Redesigning a nanobody against a DUF465 protein from Microvirga

Our target was a DUF465 domain-containing protein from Microvirga, possibly just one domain of it.

Target: MSTHVDYQPVQSASGPRRIYSPDLLPHMQSLLAEIADLDCALEKDLQATKNSSYSEAHKSELIQELKRRHRERHTPIAMELAALEKKVAQELQL

Starting nanobody, numbered sequentially along the chain: QVQLVESGGGLVQAGGSLRLSCAASGSSFIPFLAGWYRQAPGKQRELVAAITLSGIAVYADSVKGRFTLSRDNAKNTVYLQMNSLKPEDTAVYYCNVNYYQPYWGQGTQVTVSS

The predicted pose of the binder on its target:
């Protein structure tokens, strides 16, 4: 598999380099990209709703529905990312 | 209620540097994920860099080697060091943190002149 993302050493000018498992970094990057897409899409839709000509009551209903749909999609991805983060933290404590 | 306070944007010549800061105020929570996004006129908001609680950072290909993301969890602050700036880096830069849901800053303008 070619590396589309740099091998990620520790971001420290004076510290030793840290080497992450190749499988963990690409998976975390994929989940980060998914979260980024969902977050950007929600913000776009919220701004469109706030700028619309709908009544304030209708805007409130739409905003709540947008946030609900986002949470449904976002939560499983964020939980998977959090689980990977715990795995990395545990390996660093070895 | 979480407020994100961004600073460090401005006007700079190509080849120059800027350091962006984003501090979360009014809360003791430490976000699992924090980062920076940017939006140029007429374009979609895009991820620039993100950093996890343990310090794993990822970067967009267009900024690798030029930008460095770091976080100070004691101050609940994220920093973006931007070096070798190019005119195509011109955008509004938004701080983003995630803790069960996204939180956005209001954005800070970065303008890179030739």
């Amino acid at each position: 598999m070619s590396t589309h993302v740099d091998y990620q050493p520790v971001q420290s000018a004076s510290g030793p380099r840290r080497i992450y498992s190749p499988d963990l970094l690409p998976h975390m990057q994929s989940l980060l990209a998914e979260i980024a897409d969902l977050d950007c899409a929600l913000e776009k839709d919220l701004q469109a709703t706030k700028n619309s000509s709908y009544s304030e009551a209708h805007k409130s209903e739409l905003i709540q529905e947008l946030k609900r749909r986002h949470r449904e999609r976002h939560t499983p991805i964020a939980m998977e990312l959090a689980a990977l983060e715990k795995k990395v933290a545990q390996e660093l404590q070895l | 209620q979480v407020q994100l306070v961004e600073s460090g944007g401005g006007l700079v010549q190509a080849g120059g540097s800027l350091r962006l800061s984003c501090a979360a105020s009014g809360s003791s929570f430490i976000p699992f994920l924090a980062g920076w996004y940017r939006q140029a006129p007429g374009k979609q908001r895009e991820l620039v860099a993100a950093i996890t609680l343990s310090g794993i950072a990822v970067y967009a290909d267009s900024v690798k080697g030029r930008f460095t993301l770091s976080r100070d969890n004691a101050k609940n602050t994220v920093y973006l060091q931007m070096n070798s700036l190019k005119p195509e880096d011109t955008a509004v830069y938004y701080c983003n943190v995630n803790y069960y849901q996204p939180y956005w800053g209001q954005g800070t303008q970065v303008t890179v002149s030739s």

Every structure and binding effect described here was predicted by computer rather than measured.

Round one paired I56L and A57H in the nanobody's CDR2. I56 had rested against the target's Y20 and M28, while A57 only grazed Q8. When these substitutions were introduced, predicted binding was greatly weakened, and the starting design remained the parent, our best so far. No reliable bound arrangement emerged, so we could not tell which change was responsible.

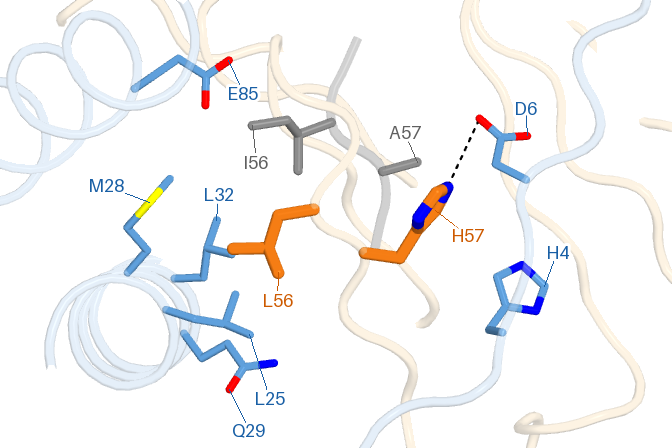
I56L and A57H near target L25, M28, Q29 and L32, with old side chains gray, new ones orange and target residues blue. Only one of the repeated predictions is pictured each time, with dashes for its possible hydrogen bonds; the discussion ignores those that don't recur across predictions.

Round two combined A34N in CDR1 with S54G in CDR2. A34 had no lasting target contact, and S54 hydrogen-bonded to the target's E85 through both backbone and side chain. The variant was predicted to bind better and became the parent. N34 stayed off the target, G54 kept the backbone bond, and framework W104 gained contact with target E43. The serine hydroxyl was apparently dispensable, though either substitution could have supplied the gain.

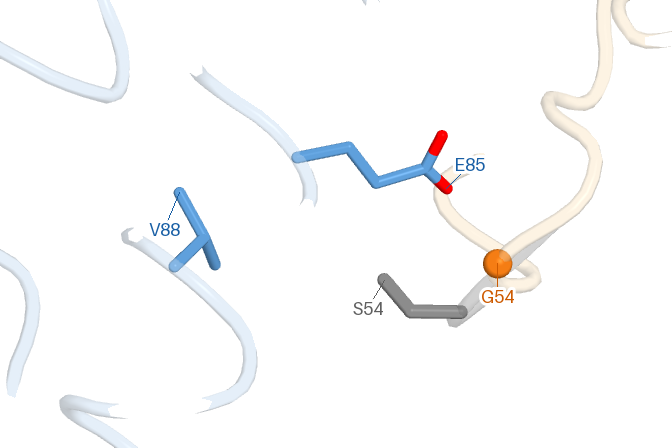
S54G with target E85 and V88.

Round three tried G55D in CDR2 and Y100F in CDR3. G55 had brushed the target's E85, and Y100 its R71 and H74. Applied to this binder, the pair was predicted to be detrimental, and we kept the parent. The nanobody shifted, bringing its N98 against target H74, but both new residues remained peripheral. Placing an aspartate near E85 may have cost something through charge repulsion.

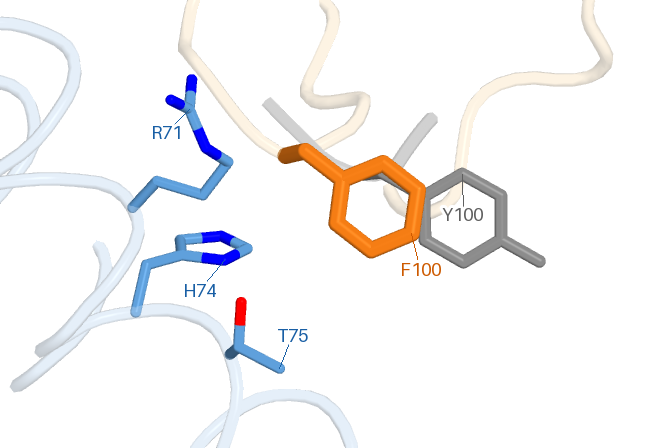
Y100F with target R71, H74 and T75.

Round four brought T52S, I56V and N98S. T52 had leaned on and hydrogen-bonded to the target's E85, I56 now lay against Y7, M28 and V88, and N98 hydrogen-bonded to D39 and H74. With these in the parent, predicted binding improved, and all three were carried forward. Both serines preserved the hydrogen bonds, and the nanobody moved so that V56 sat against target L25, M28 and Q29. Its A50 also met target L32, its A57 backbone bonded to Q29, and its Y100 reached T75. Together, the smaller side chains may have let it settle more snugly against the helices.

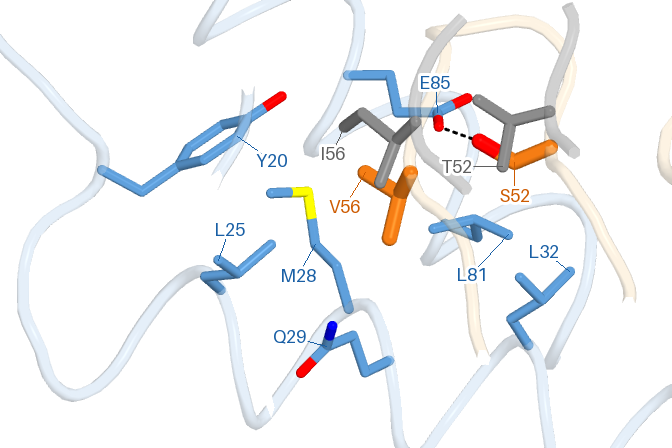
I56V and T52S with target L25, M28, Q29, L32 and E85.

Round five made Y99D and Y100G in CDR3. Y99 had no steady partner, while Y100 lay against the target's R71 and T75. This variant was expected to bind worse and was set aside. D99 found no partner, and G100 only skimmed target R71 and H74, although the nanobody's V56 picked up E85. Either the lost ring at 100 or the change at 99 could have been the cost.

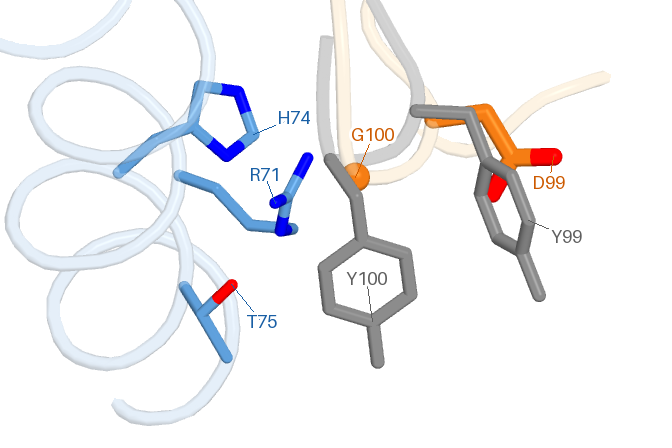
Y100G and Y99D with target R71, H74 and T75.

Round six combined F32L, S52T and P102N. F32 in CDR1 had touched the target's A78, S52 bonded to E85, and P102 in CDR3 rested on D39, L42 and H70. The set was predicted to be strongly detrimental, so the parent stood. The nanobody's L32 added target A82, and T52 added L32 and L81, but N102 retained only D39. Threonine had served at 52 before, so I would suspect the loss of proline's rigidity and nonpolar contact, though this was not isolated.

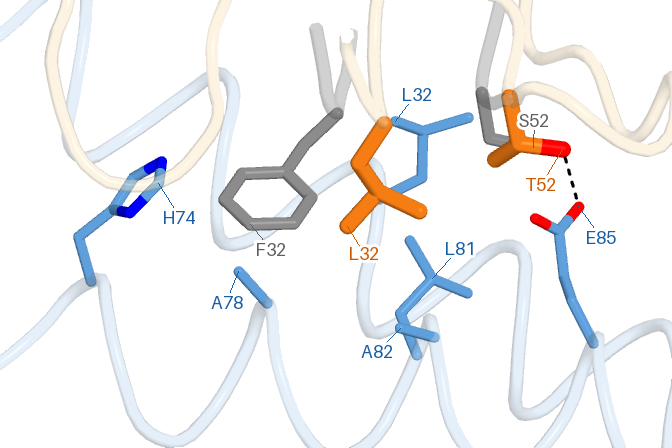
S52T and F32L with target L32, A78, L81, A82 and E85.

Round seven introduced F29S, P31I, A57T and Y100G. The CDR1 residues F29 and P31 had no stable contacts, A57 bonded to target Q29 through its backbone, and Y100 lay against R71 and T75. When these entered the parent, modelled binding improved, and the variant took its place. S29 and I31 stayed off the target, T57 kept the backbone bond, and G100 made only glancing contacts. The contacts did not explain the gain. Still, a design could evidently do well without the ring at 100, which turned suspicion for round five toward Y99D.

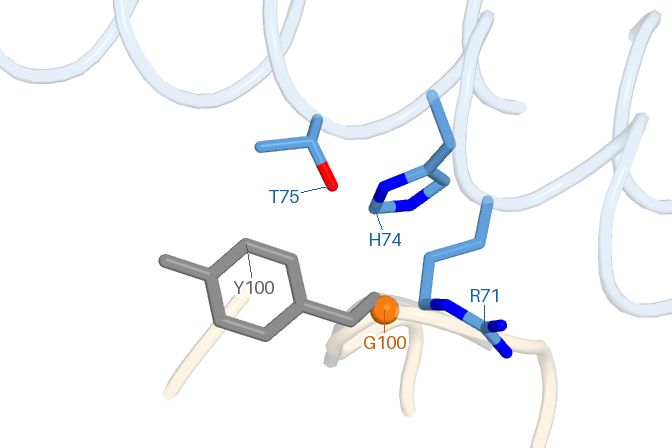
Y100G with target R71, H74 and T75.

Round eight tried G54L, G55D, Y59P and S98L. G54's backbone had bonded to the target's E85, G55 grazed that residue, Y59 had no steady contact, and S98 bonded to D39 and H74. The variant was predicted to bind far worse and was dropped. It could not be placed with confidence. Leucine lacks the hydroxyl that bonded at 98, and replacing both glycines or adding a proline could have strained the CDR2 region.

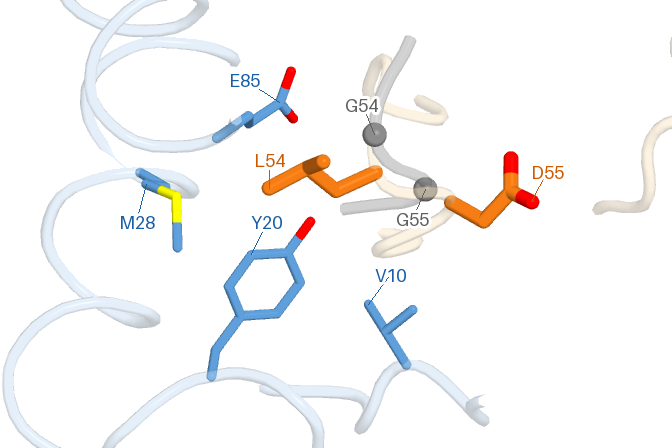
G54L and G55D laid onto the parent's pose, with target V10, Y20, M28 and E85.

Round nine combined A50V, G55D, Y59L and P102K. A50 had touched the target's L32, G55 brushed E85, Y59 was free of lasting contacts, and P102 rested on D39 and L42. These changes were computed to be highly detrimental, leaving the parent in place. The model offered no trustworthy complex. G55D and the loss of P102 had each appeared in earlier setbacks, but always alongside other changes.

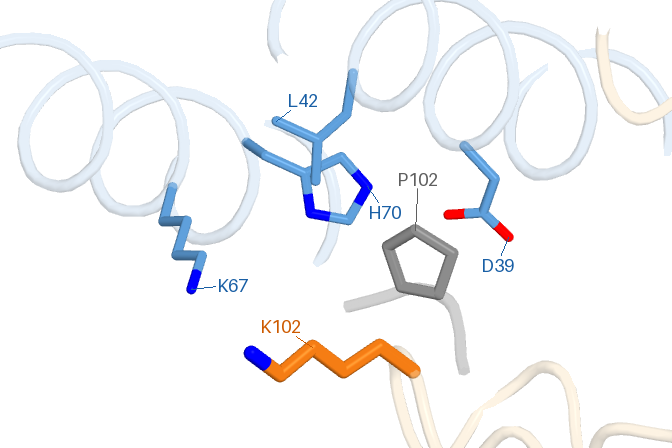
P102K with target D39, L42, K67 and H70.

Round ten paired F32A with Q101D. By now F32 had no steady contact, and Q101 in CDR3 only skimmed the target's K67 and H70. With both introduced, predicted binding was essentially unchanged, and we kept the parent. A32 stayed clear, D101 formed a salt bridge with target R71, and the nanobody's P102 gained H70. An exposed charge pair may barely repay the cost of shedding water.

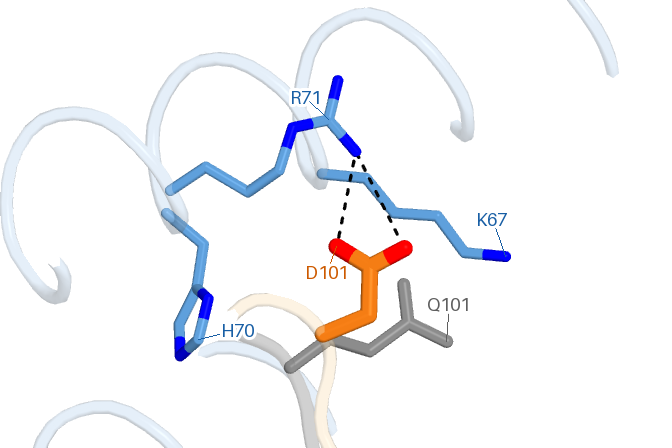
Q101D with target K67, H70 and R71.

Round eleven took I30S, Y99D and Q101D. I30 in CDR1 had no regular partner, Y99 grazed the target's H74, and Q101 brushed K67 and H70. The variant was expected to bind worse and was not adopted. The salt bridge to target R71 returned, but S30 and D99 held no contacts, and the nanobody lost L33's contact with target I35 and N96's hydrogen bond to D39. Y99D again accompanied a decline, perhaps because the tyrosine supported the loop, though I30S could also have contributed.

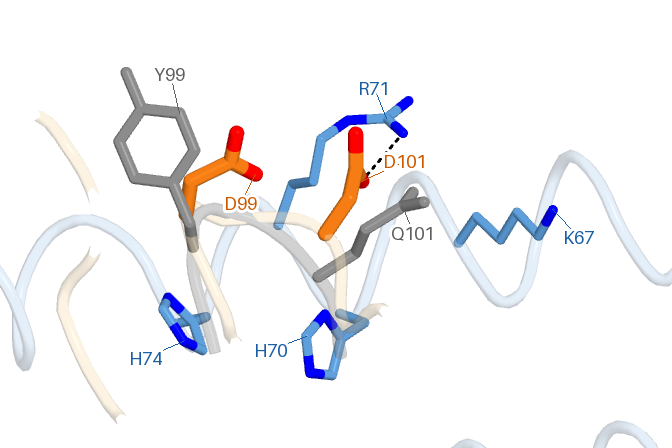
Q101D and Y99D with target K67, H70, R71 and H74.

Round twelve paired S28I with Q101D. S28 in CDR1 had no lasting contact, and Q101 lightly touched the target's K67 and H70. Applied to this binder, the pair was predicted to be neutral, and the parent stayed. I28 found no partner, D101 again bridged to target R71, and P102 gained H70, while W104 lost a hydrogen bond to target E43. Once more, a reproducible salt bridge came with no net benefit.

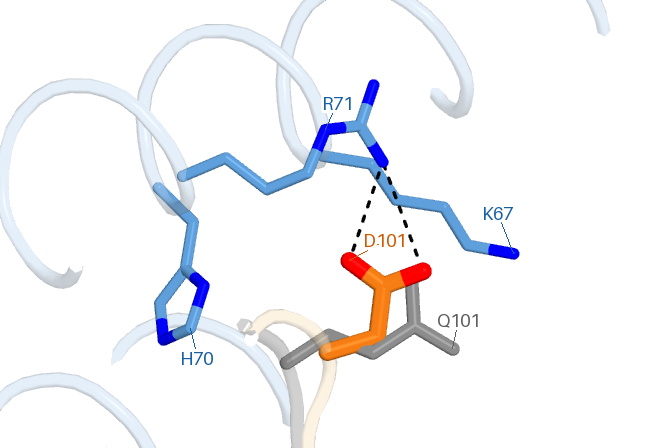
Q101D with target K67, H70 and R71.

Round thirteen made L33W, L53K, V58Q and Y99T. L33 had nestled against the target's L32 and I35, and V58 against Q29 and L32, while L53 grazed E85 and Y99 grazed H74. When these were introduced, predicted binding fell sharply, and none was kept. No convincing complex was found. A bulky tryptophan and a polar glutamine may both have suited the nonpolar patch around target L32 poorly.

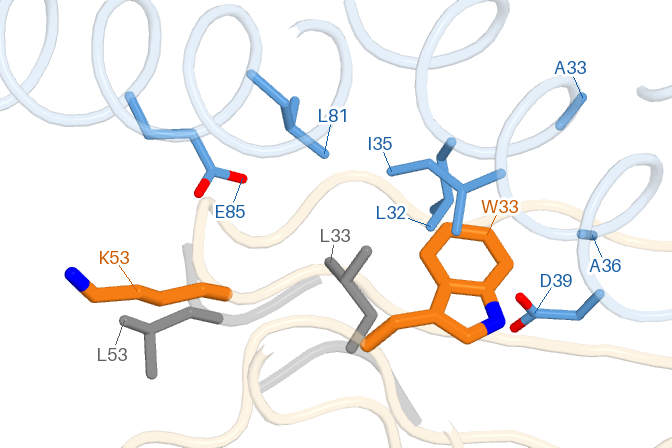
L33W and L53K laid onto the parent's pose, with target L32, I35, A36, D39, L81 and E85.

Round fourteen tried S52K and Y99Q. S52 had hydrogen-bonded to the target's E85, and Y99 had brushed H74. The variant was predicted to bind much worse, so the parent remained. Its placement was too uncertain to read contacts from. Lysine might seem a natural partner for glutamate, but it may have been too long for a site that had accommodated serine and threonine. Losing Y99 was another possible cause.

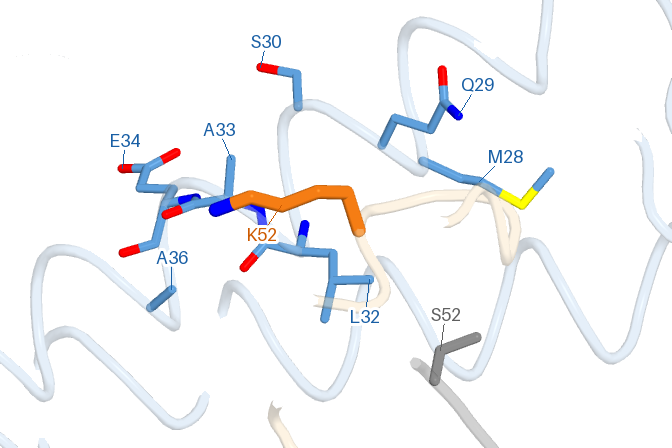
S52K laid onto the parent's pose, with target M28, Q29, L32, A33 and A36.

Round fifteen combined L33Y, V56Q, S98N and Q101Y. L33 had contacted the target's L32 and I35, V56 its L25, M28 and Q29, S98 had bonded to D39 and H74, and Q101 had skimmed K67 and H70. The set was computed to be strongly detrimental and was discarded. Yet Y33 added hydrogen bonds to target D39 and the I35 backbone, N98 kept both bonds, and Y101 reached L42 and K67. Q56, however, retained only M28. Losing valine's nonpolar fit, or crowding at 33, may have outweighed the new contacts.

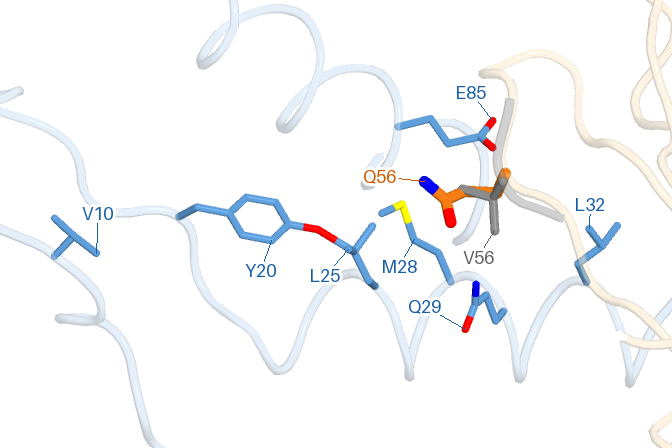
V56Q with target L25, M28, Q29 and L32.

Round sixteen brought S52W, G54D, V56T and V58L, all in CDR2. S52 and the G54 backbone had bonded to the target's E85, V56 lay against L25, M28 and Q29, and V58 against Q29 and L32. With these in the parent, predicted binding was greatly weakened, and the parent stood. No dependable pose emerged. Bulk at 52 and a negative charge beside target E85 were plausible, though unseparated, causes.

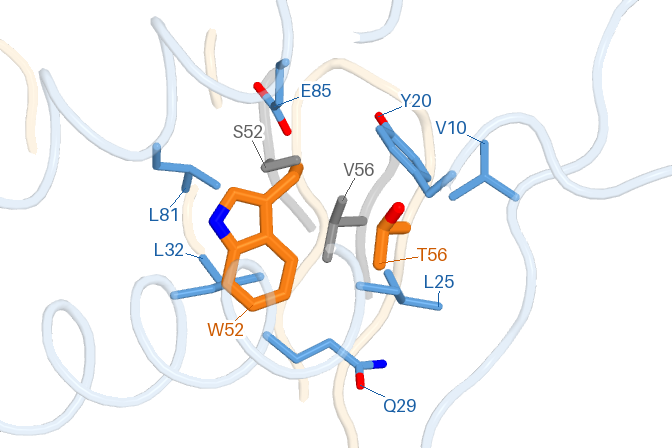
V56T and S52W laid onto the parent's pose, with target L25, Q29, L32, L81 and E85.

The best design overall was therefore the one from round seven, carrying F29S, P31I, A34N, T52S, S54G, I56V, A57T, N98S and Y100G. It had a confidently modelled interface and was predicted to bind far better than the starting nanobody.

Final design: QVQLVESGGGLVQAGGSLRLSCAASGSSSIIFLNGWYRQAPGKQRELVAAISLGGVTVYADSVKGRFTLSRDNAKNTVYLQMNSLKPEDTAVYYCNVSYGQPYWGQGTQVTVSS

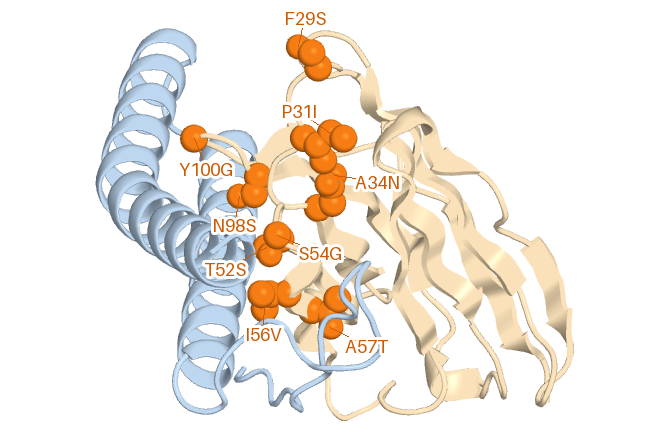
The final complex, with the target pale blue, the nanobody pale orange and side chains that differ from the start as orange spheres.

So what did this target want? The predictions favored compact nonpolar side chains at nanobody L33, A50, V56 and V58, covering the helical face formed by target L25, M28, Q29, L32 and I35, with the T57 backbone bonded to Q29. They favored small hydrogen-bonding partners for the acidic residues: S52 and the G54 backbone for target E85, N96 and S98 for D39, with S98 also reaching H74. The nanobody's P102 covered target D39 and L42. Its framework mattered to the modelled interface too, with Y37 and L47 on target A36, Q44 on K44, and R45 and W104 engaging E43.

Because substitutions always came in groups, the cautions are inferences. The predictions argued against bulky residues at nanobody positions 33 and 52, polar replacements at 56 and 58, aspartate at 54 or 55 near target E85, and giving up Y99 or P102. They favored a close fit of small side chains, and extra contacts, even a salt bridge to target R71, were not enough on their own.